Designing a minibinder for a SET domain-containing protein

The target is a SET domain-containing protein, or possibly one domain of it.

Target sequence: MILPRYRIAASGIGGAGKGLFLEEDVDAGRIVTAPDAIDRTWSLAEMLGSPELKSQLHASARWFEDRYTLSPDWPDECYINHSFDPTGLWHLGFVFALRDLPAGTEITVDYRHLLPPGQEEDFIDAATGGKIVGLPWAESLASSTRALASLLASTHAH

Starting binder sequence: MTVILTIYIYFGKYIIKLVLLKDDDDDDDVVTKIRLFFYRKDDDGGLVLFEEREYNVTIPIADLQ

This is the structural model for those sequences.
């Protein structure tokens, strides 16, 4: 579920095709996207072992460990592109605005949190040329939780 | 174990609780565990815990400010 107004348009990232763009300002720490049905998850093995689930693998997202969620339809969240300097923090299936994001900003996330551990994307990070490889579960959780804690601390009055 | 920080995420029928813990026997200023608790609201307004996990981590406490 995408909470702010948005549009799908040509990505500002070379070779990425389409991207997801904000149509309104979003304050730092606000939720941009939220997962659905997180009380209903599967392992990769469970999905591959079911013809019904297997046909939906393209709409799967890693939640944590080997648990995956499925969208019921082809969601516009699938247009969110990768960056190692992302505008959104992926955490446990959510995307949080990493800073104040004006309307027109392209939403990006670090795909290392989304990929199965050790799995490499068939494309590189556009800005750095670095390989994009899925993180181990504990490292993904630790780094994204640290980033979320820091983000929430900076958005509260002292 | 000492609780350093608790984070709640509220969305729709879901509540996600993260508990960041320091080992009392460890002299280092680091979080060493994260406990995850996932709740959904039931039809009666109660909370149902449907997922719980614990991970060993290393997060400097200074990075949480």
């Amino acid at each position: 579920m995408i909470l702010p107004r948005y549009r799908i348009a040509a990505s500002g990232i070379g070779g990425a095709g389409k991207g997801l763009f904000l149509e309104e300002d979003v304050d730092a720490g606000r939720i941009v996207t939220a997962p659905d049905a997180i009380d209903r998850t599967w392992s990769l093995a469970e999905m591959l072992g079911s013809p019904e689930l297997k046909s939906q693998l393209h709409a799967s997202a890693r939640w944590f460990e080997d648990r995956y969620t499925l969208s019921p339809d082809w969601p516009d969240e699938c247009y969110i592109n990768h960056s190692f300097d992302p505008t959104g923090l992926w955490h446990l299936g959510f995307v949080f605005a990493l800073r104040d994001l004006p309307a027109g900003t392209e939403i990006t996330v670090d795909y290392r949190h989304l990929l199965p551990p050790g799995q490499e994307e068939d494309f590189i990070d556009a800005a750095t040329g670095g390989k994009i490889v899925g993180l181990p579960w504990a490292e993904s959780l630790a780094s994204s939780t640290r980033a979320l804690a820091s983000l929430l601390a900076s958005t509260h009055a002292h | 174990m000492t609780v350093i920080l608790t984070i709640y995420i509220y969305f729709g029928k879901y509540i996600i609780k993260l508990v960041l813990l320091k080992d009392d026997d460890d002299d280092d200023d680091v979080v060493t565990k994260i406990r995850l608790f996932f709740y959904r609201k039931d039809d009666d307004g109660g909370l149902v815990l449907f997922e719980e996990r614990e991970y060993n981590v290393t997060i400097p406490i200074a990075d949480l400010q």

The site spans a helix, several strands and neighboring loops. On the target, L141, A142, T145 and A149 line the helix, W63, F64, L92, F94 and F96 offer hydrophobic surface, and D39, E65 and R146 supply charge. The 65-residue binder meets it with four strands and a C-terminal tail.

All structures, and all judgments of whether binding rises, falls or holds, are computed rather than measured. Each variant carries mutations in the binder and is compared with the baseline, the best design up to that point.

1. Y14->L + L36->R. Binder Y14 lies against target I38 and hydrogen-bonds to D39, while binder L36 packs on target L92 and L141. The variant is predicted to weaken binding greatly. L14 only grazes target W63, and R36 forms a salt bridge with target E65. That ion pair apparently cannot repay the loss of a hydrogen bond and two patches of packing.

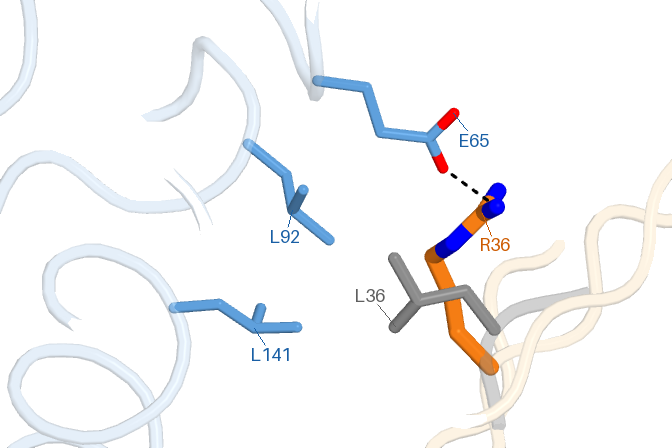
L36->R beside target E65, L92 and L141, with the old side chain in gray, the new in orange and target residues in blue. Throughout, dashed lines are the polar contacts of just the one model drawn; the text follows the consensus of the predictions, so the two can differ.

2. I15->L + D28->E + R40->K. Of these, only R40 engages the target, through packing and a salt bridge with its D39. Predicted binding is stronger, and all three mutations enter the baseline. K40 keeps both interactions, L15 and E28 stay off the interface, and binder F11 loses target L3. The contacts do not explain the gain.

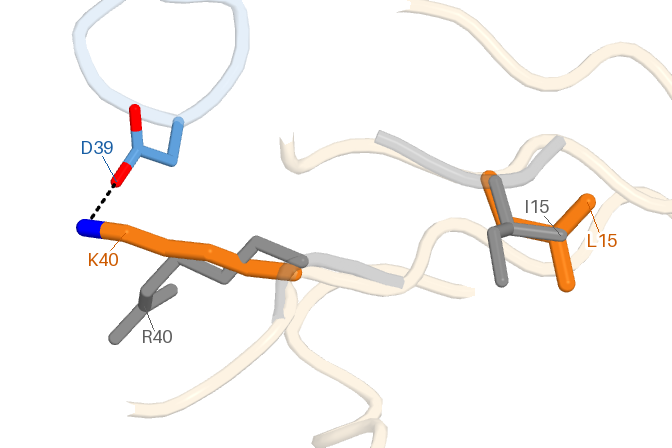
R40->K and I15->L, shown with target D39.

3. I9->V + I16->L + F38->Y. I9 rests on target F94 and F96, I16 on target I38 and F94, and binder F38 on target W63. This variant is far inferior by the score. V9 keeps its partners and Y38 adds target I38, but L16 barely reaches target L92 and F94. Binder L36 and L64 also lose packing on the target helix, so even these conservative changes may disturb how the sheet sits.

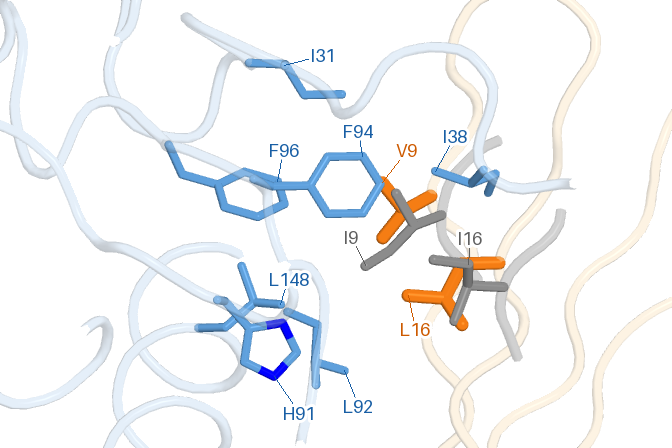
I9->V and I16->L among target I38, L92, F94 and F96.

4. I7->L + I9->K + L18->Y. I7 touches target A149, I9 the target's F94 and F96, and L18 its H91 and L92. The result is expected to be a much weaker binder, and no reliable complex emerges. A lysine against two phenylalanines is a plausible cause, as is crowding by the tyrosine, but there are no trustworthy contacts to check.

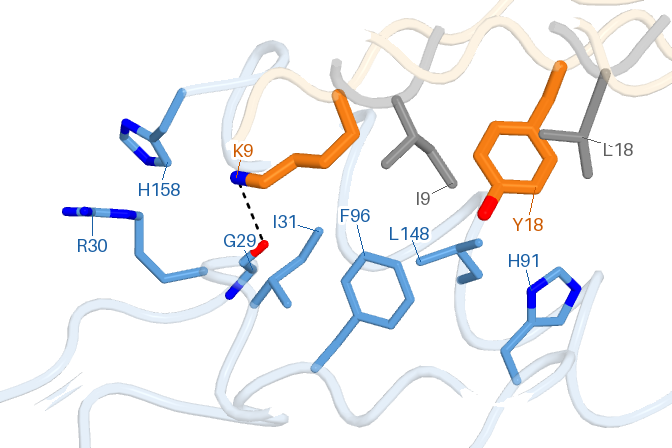
I9->K and L18->Y near target I31, H91, F96 and L148.

5. L36->S + K40->D. L36 covers target L92 and L141, and K40 pairs with target D39. Predicted binding is far weaker, with no dependable placement of the binder. Both changes are chemically suspect: serine would leave hydrophobic surface uncovered, and aspartate would set one negative charge against another.

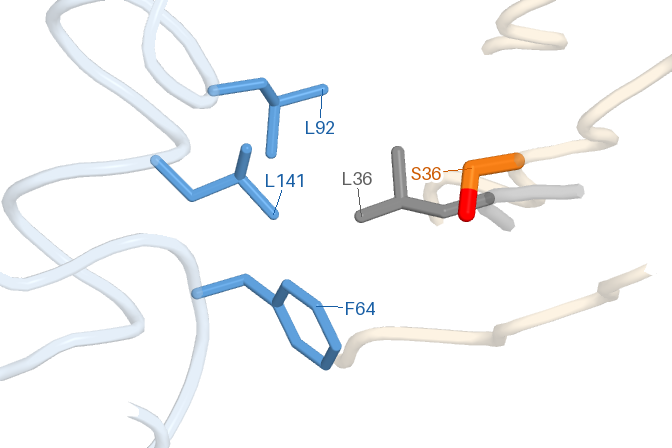
L36->S with target F64, L92 and L141.

6. R53->Y + Q65->M. R53 forms a salt bridge with target E65, though it lies near the like charge of target R67; binder Q65 brushes target S150 and A153. The pair is predicted to impair binding severely. Y53 packs on target F64, and M65 just reaches target A153. The lost salt bridge is the likelier cause, suggesting that it outweighs any repulsion from R67.

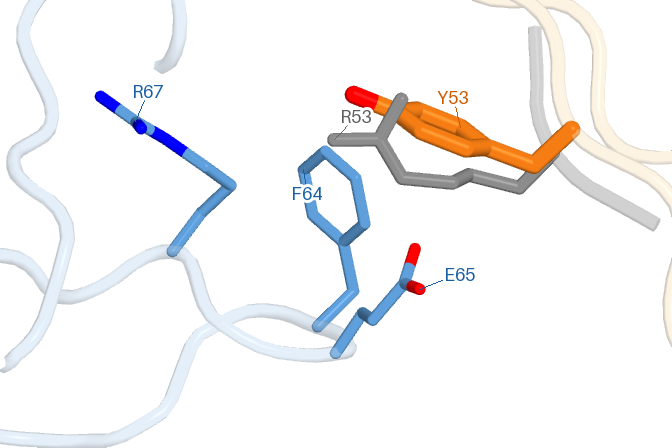
R53->Y beside target F64, E65 and R67.

7. L47->Y + E51->M. Both positions lie on the fourth strand, and neither has a steady contact with the target. The variant is superior by the score and becomes the baseline. Y47 remains off the interface, but M51 now packs on target W63. A flexible, nonpolar methionine suits an indole ring better than glutamate does, which may account for the gain, although Y47 could contribute indirectly.

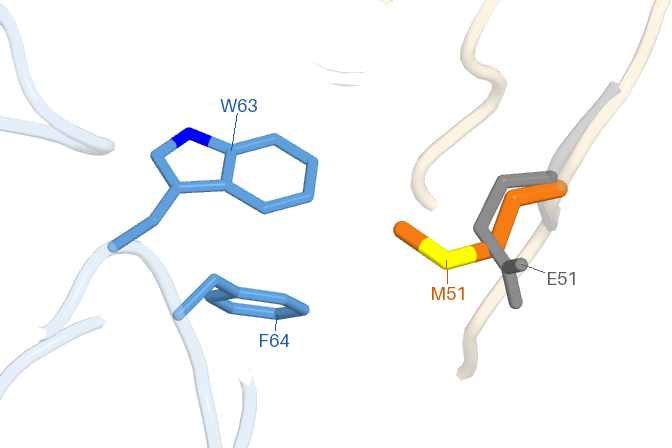
E51->M next to target W63 and F64.

8. F11->I + L18->F + V57->W. F11 contacts target P35, I38 and F94, L18 sits on target H91 and L92, and V57 meets target A142. Binding is predicted to weaken sharply, and the binder finds no convincing position. The two new rings may be too bulky, or isoleucine may fail to fill the space F11 occupied; the effects cannot be separated.

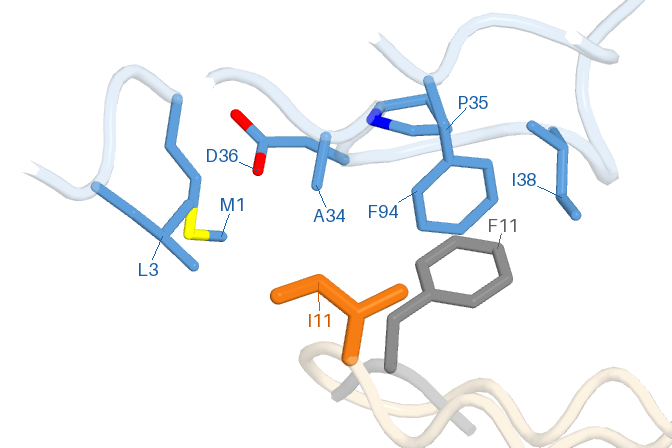
F11->I near target A34, P35, I38 and F94.

9. Y14->N + L20->V. Y14 covers target A37, I38 and D39, hydrogen-bonding to the last, and L20 packs on target T145. This is expected to be a far weaker binder. N14 has no steady contact, V20 hardly reaches T145, and binder F11 and I16 both lose target I38. The first strand gains contacts on the target helix, but shortening the two side chains seems to loosen the hold on the target loop.

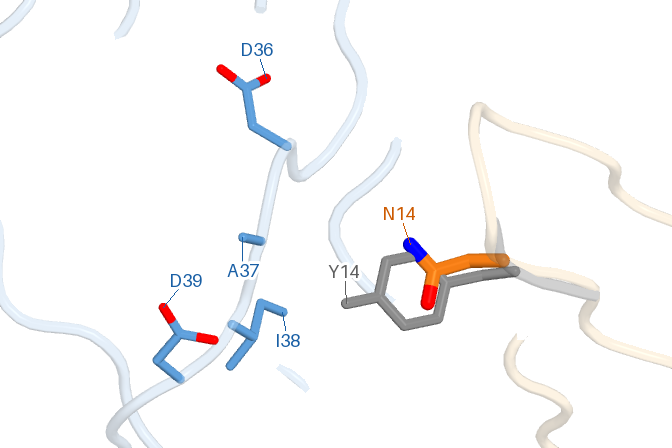
Y14->N beside target D36, A37, I38 and D39.

10. F50->Y + P60->D + L64->S. F50 packs on target I38 and D39; in the tail, P60 skims target R146 and L64 packs on target A149. Predicted binding drops steeply. D60 gains a backbone hydrogen bond to target R146, but Y50 merely grazes target W63, and S64 target S150. Losing nonpolar packing at two separate parts of the site probably costs more than the new bond returns.

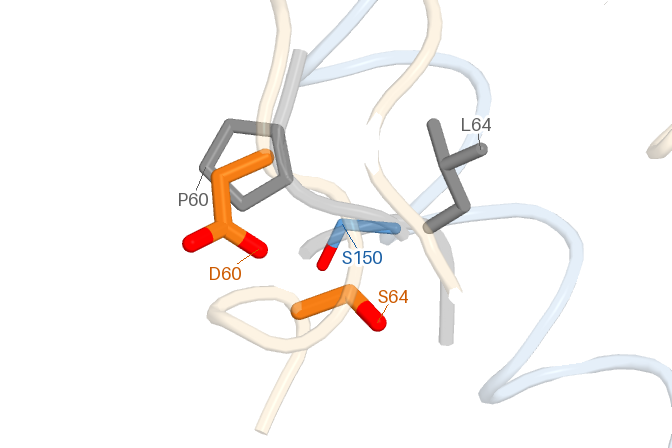
L64->S and P60->D with target S150, the old binder superimposed on the new pose.

11. K17->E + L18->T + D26->N + N56->D. L18 packs on target H91 and L92, N56 barely meets target A138, and the other two have no steady contact. The set is predicted to improve binding, and all four are carried forward. T18 only lightly touches target L92 and T145, while the other three positions are no more engaged than before. Binder L64 gains target R146, and binder I16 loses target I38. Threonine may favor the strand or ease crowding, but the contacts offer no clear explanation.

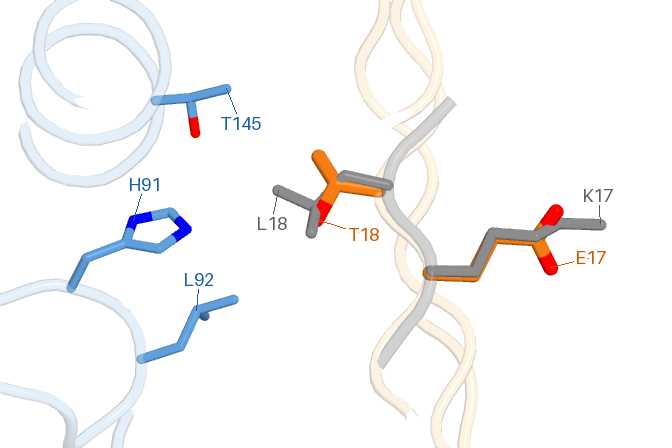
L18->T and K17->E with target H91, L92 and T145.

12. I16->T + I34->L + V57->R + Q65->V. I16 packs on target F94, binder I34 on target L141 and T145, and V57 on target A142; the backbone of Q65 hydrogen-bonds to target S150. By the score, the variant is greatly inferior. L34 keeps its partners and R57 adds target A138, but T16 barely reaches F94 and V65 loses the hydrogen bond. Those losses may be responsible, along with placing a charge against two alanines.

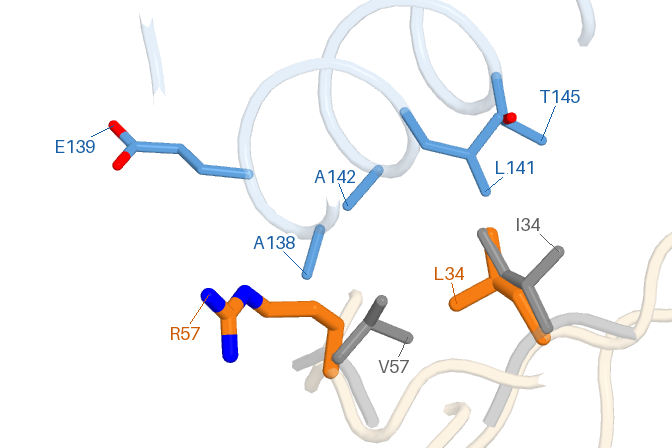
I34->L and V57->R along target A138, L141, A142 and T145.

13. L36->M + D63->A. L36 sits among target F64, L92 and L141, and binder D63 lies against target R146. Predicted binding is weaker. Both new residues keep the same partners, so the contacts alone do not account for it. Methionine may fit less snugly than leucine, or alanine may forfeit a general attraction to the arginine.

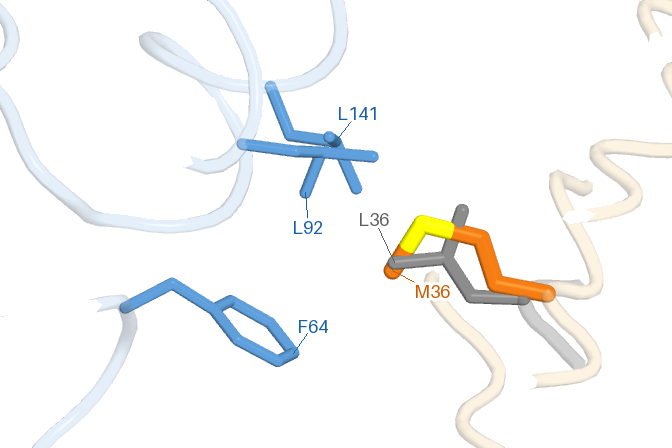
L36->M among target F64, L92 and L141.

14. F11->V + Y14->N. F11 packs on target A34 and F94, while Y14 spans target A37, I38 and D39 and hydrogen-bonds to D39. Together the mutations are predicted to impair binding. V11 retains its partners, but N14 holds only I38, and binder K40 loses its salt bridge. Target D39 thus loses both polar interactions, suggesting that the tyrosine helps organize this corner.

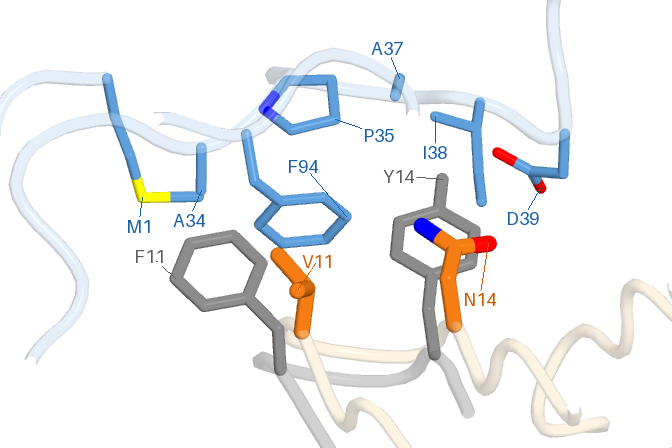
F11->V and Y14->N near target A34, I38, D39 and F94.

15. I34->T + Y55->H + L64->W. I34 packs on target L141 and T145, and L64 on target R146 and A149. Y55 contacts target F64, E65, W137, A138 and L141, with a hydrogen bond to E65. The variant is expected to be a weaker binder. H55 keeps most of those contacts and adds a hydrogen bond to target W137, and W64 adds target S150. However, T34 barely touches L141, binder L36 loses it, and binder Y14 loses packing on target I38 and D39. Poorer coverage of L141 and the loop is a plausible cause.

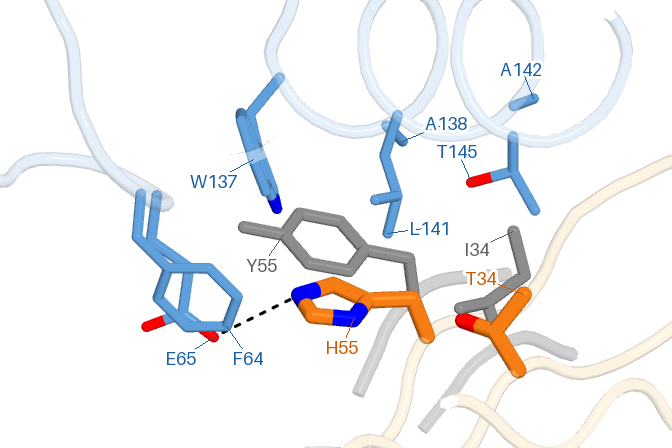
Y55->H and I34->T with target F64, E65, W137, L141 and T145.

16. L5->Y + I9->M + F11->Y + L64->V. L5 skims target A149, I9 and F11 share target F94, F11 also meets target A34, and L64 packs on target R146 and A149. The score ranks this variant as inferior. Y5 now packs on A149, M9 adds target H91, L92 and F96, and Y11 adds target M1 and L3. Meanwhile V64 loses R146, and binder Q65 its hydrogen bond to target S150. A looser tail may offset the broader packing, or the larger side chains may fit poorly.

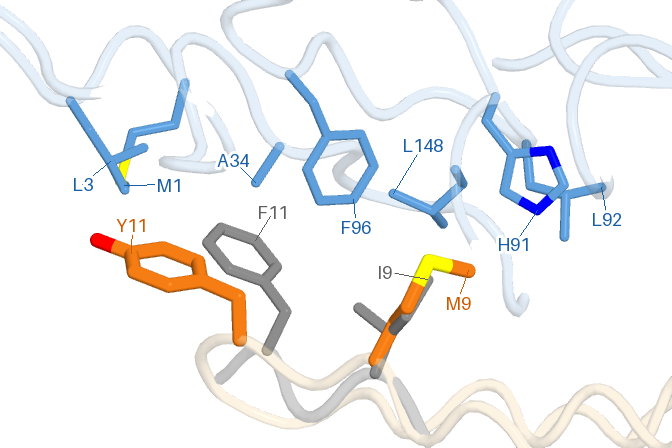
F11->Y and I9->M near target M1, L3, H91, L92 and F96.

17. T18->I + I34->V + Q65->N. T18 lightly touches target L92 and T145, I34 packs on target L141 and T145, and Q65 makes its backbone hydrogen bond to target S150. The combination is predicted to weaken binding. N65 keeps that bond and I18 packs on target H91 and L92, but V34 loses T145. The shorter side chain at 34 may be the cause, or position 18 may prefer something small and polar.

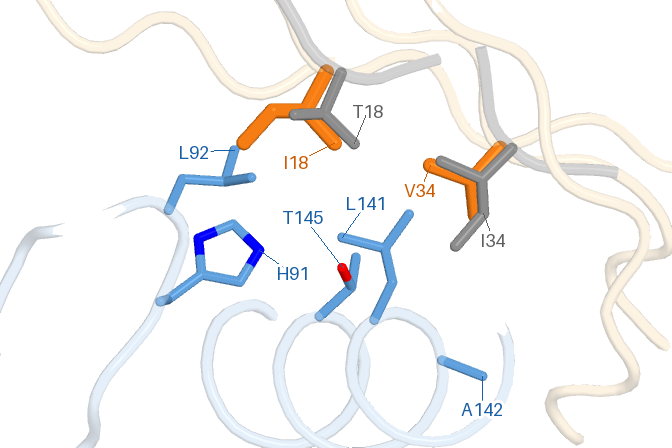
I34->V and T18->I with target H91, L92, L141 and T145.

The best design is variant 11, which has a confidently modelled interface and is predicted to bind far more strongly than the start. It carries I15->L + K17->E + L18->T + D26->N + D28->E + R40->K + L47->Y + E51->M + N56->D.

Final binder sequence: MTVILTIYIYFGKYLIETVLLKDDDNDEDVVTKIRLFFYKKDDDGGYVLFMEREYDVTIPIADLQ

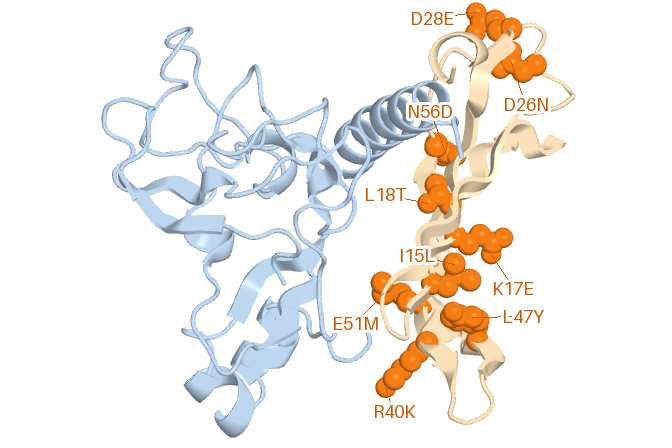
The final complex, with the target in pale blue, the binder in pale orange and side chains that differ from the start as orange spheres.

Since every variant combines mutations, preferences at single positions remain inferences. The predictions favor a hydrophobic sheet face, with binder I9, F11 and I16 on target F94, binder L20 and I34 on the target helix, and binder L36 among target F64, L92 and L141. They favor binder F38 and M51 against target W63, binder F50 on target I38, and a tail whose V57, I59 and L64 follow the helix.

Each of the target's two acidic residues is best served, in these models, by a tyrosine hydrogen bond and a positive charge: binder Y14 and K40 for D39, and binder Y55 and R53 for E65. Binder position 18 does well with threonine, whereas both variants with an aromatic ring there lose a reliable pose. The predictions argue against putting charged or small polar residues at binder positions 9, 16, 34 and 36, giving up Y14 or either salt bridge, and enlarging side chains merely to add contacts.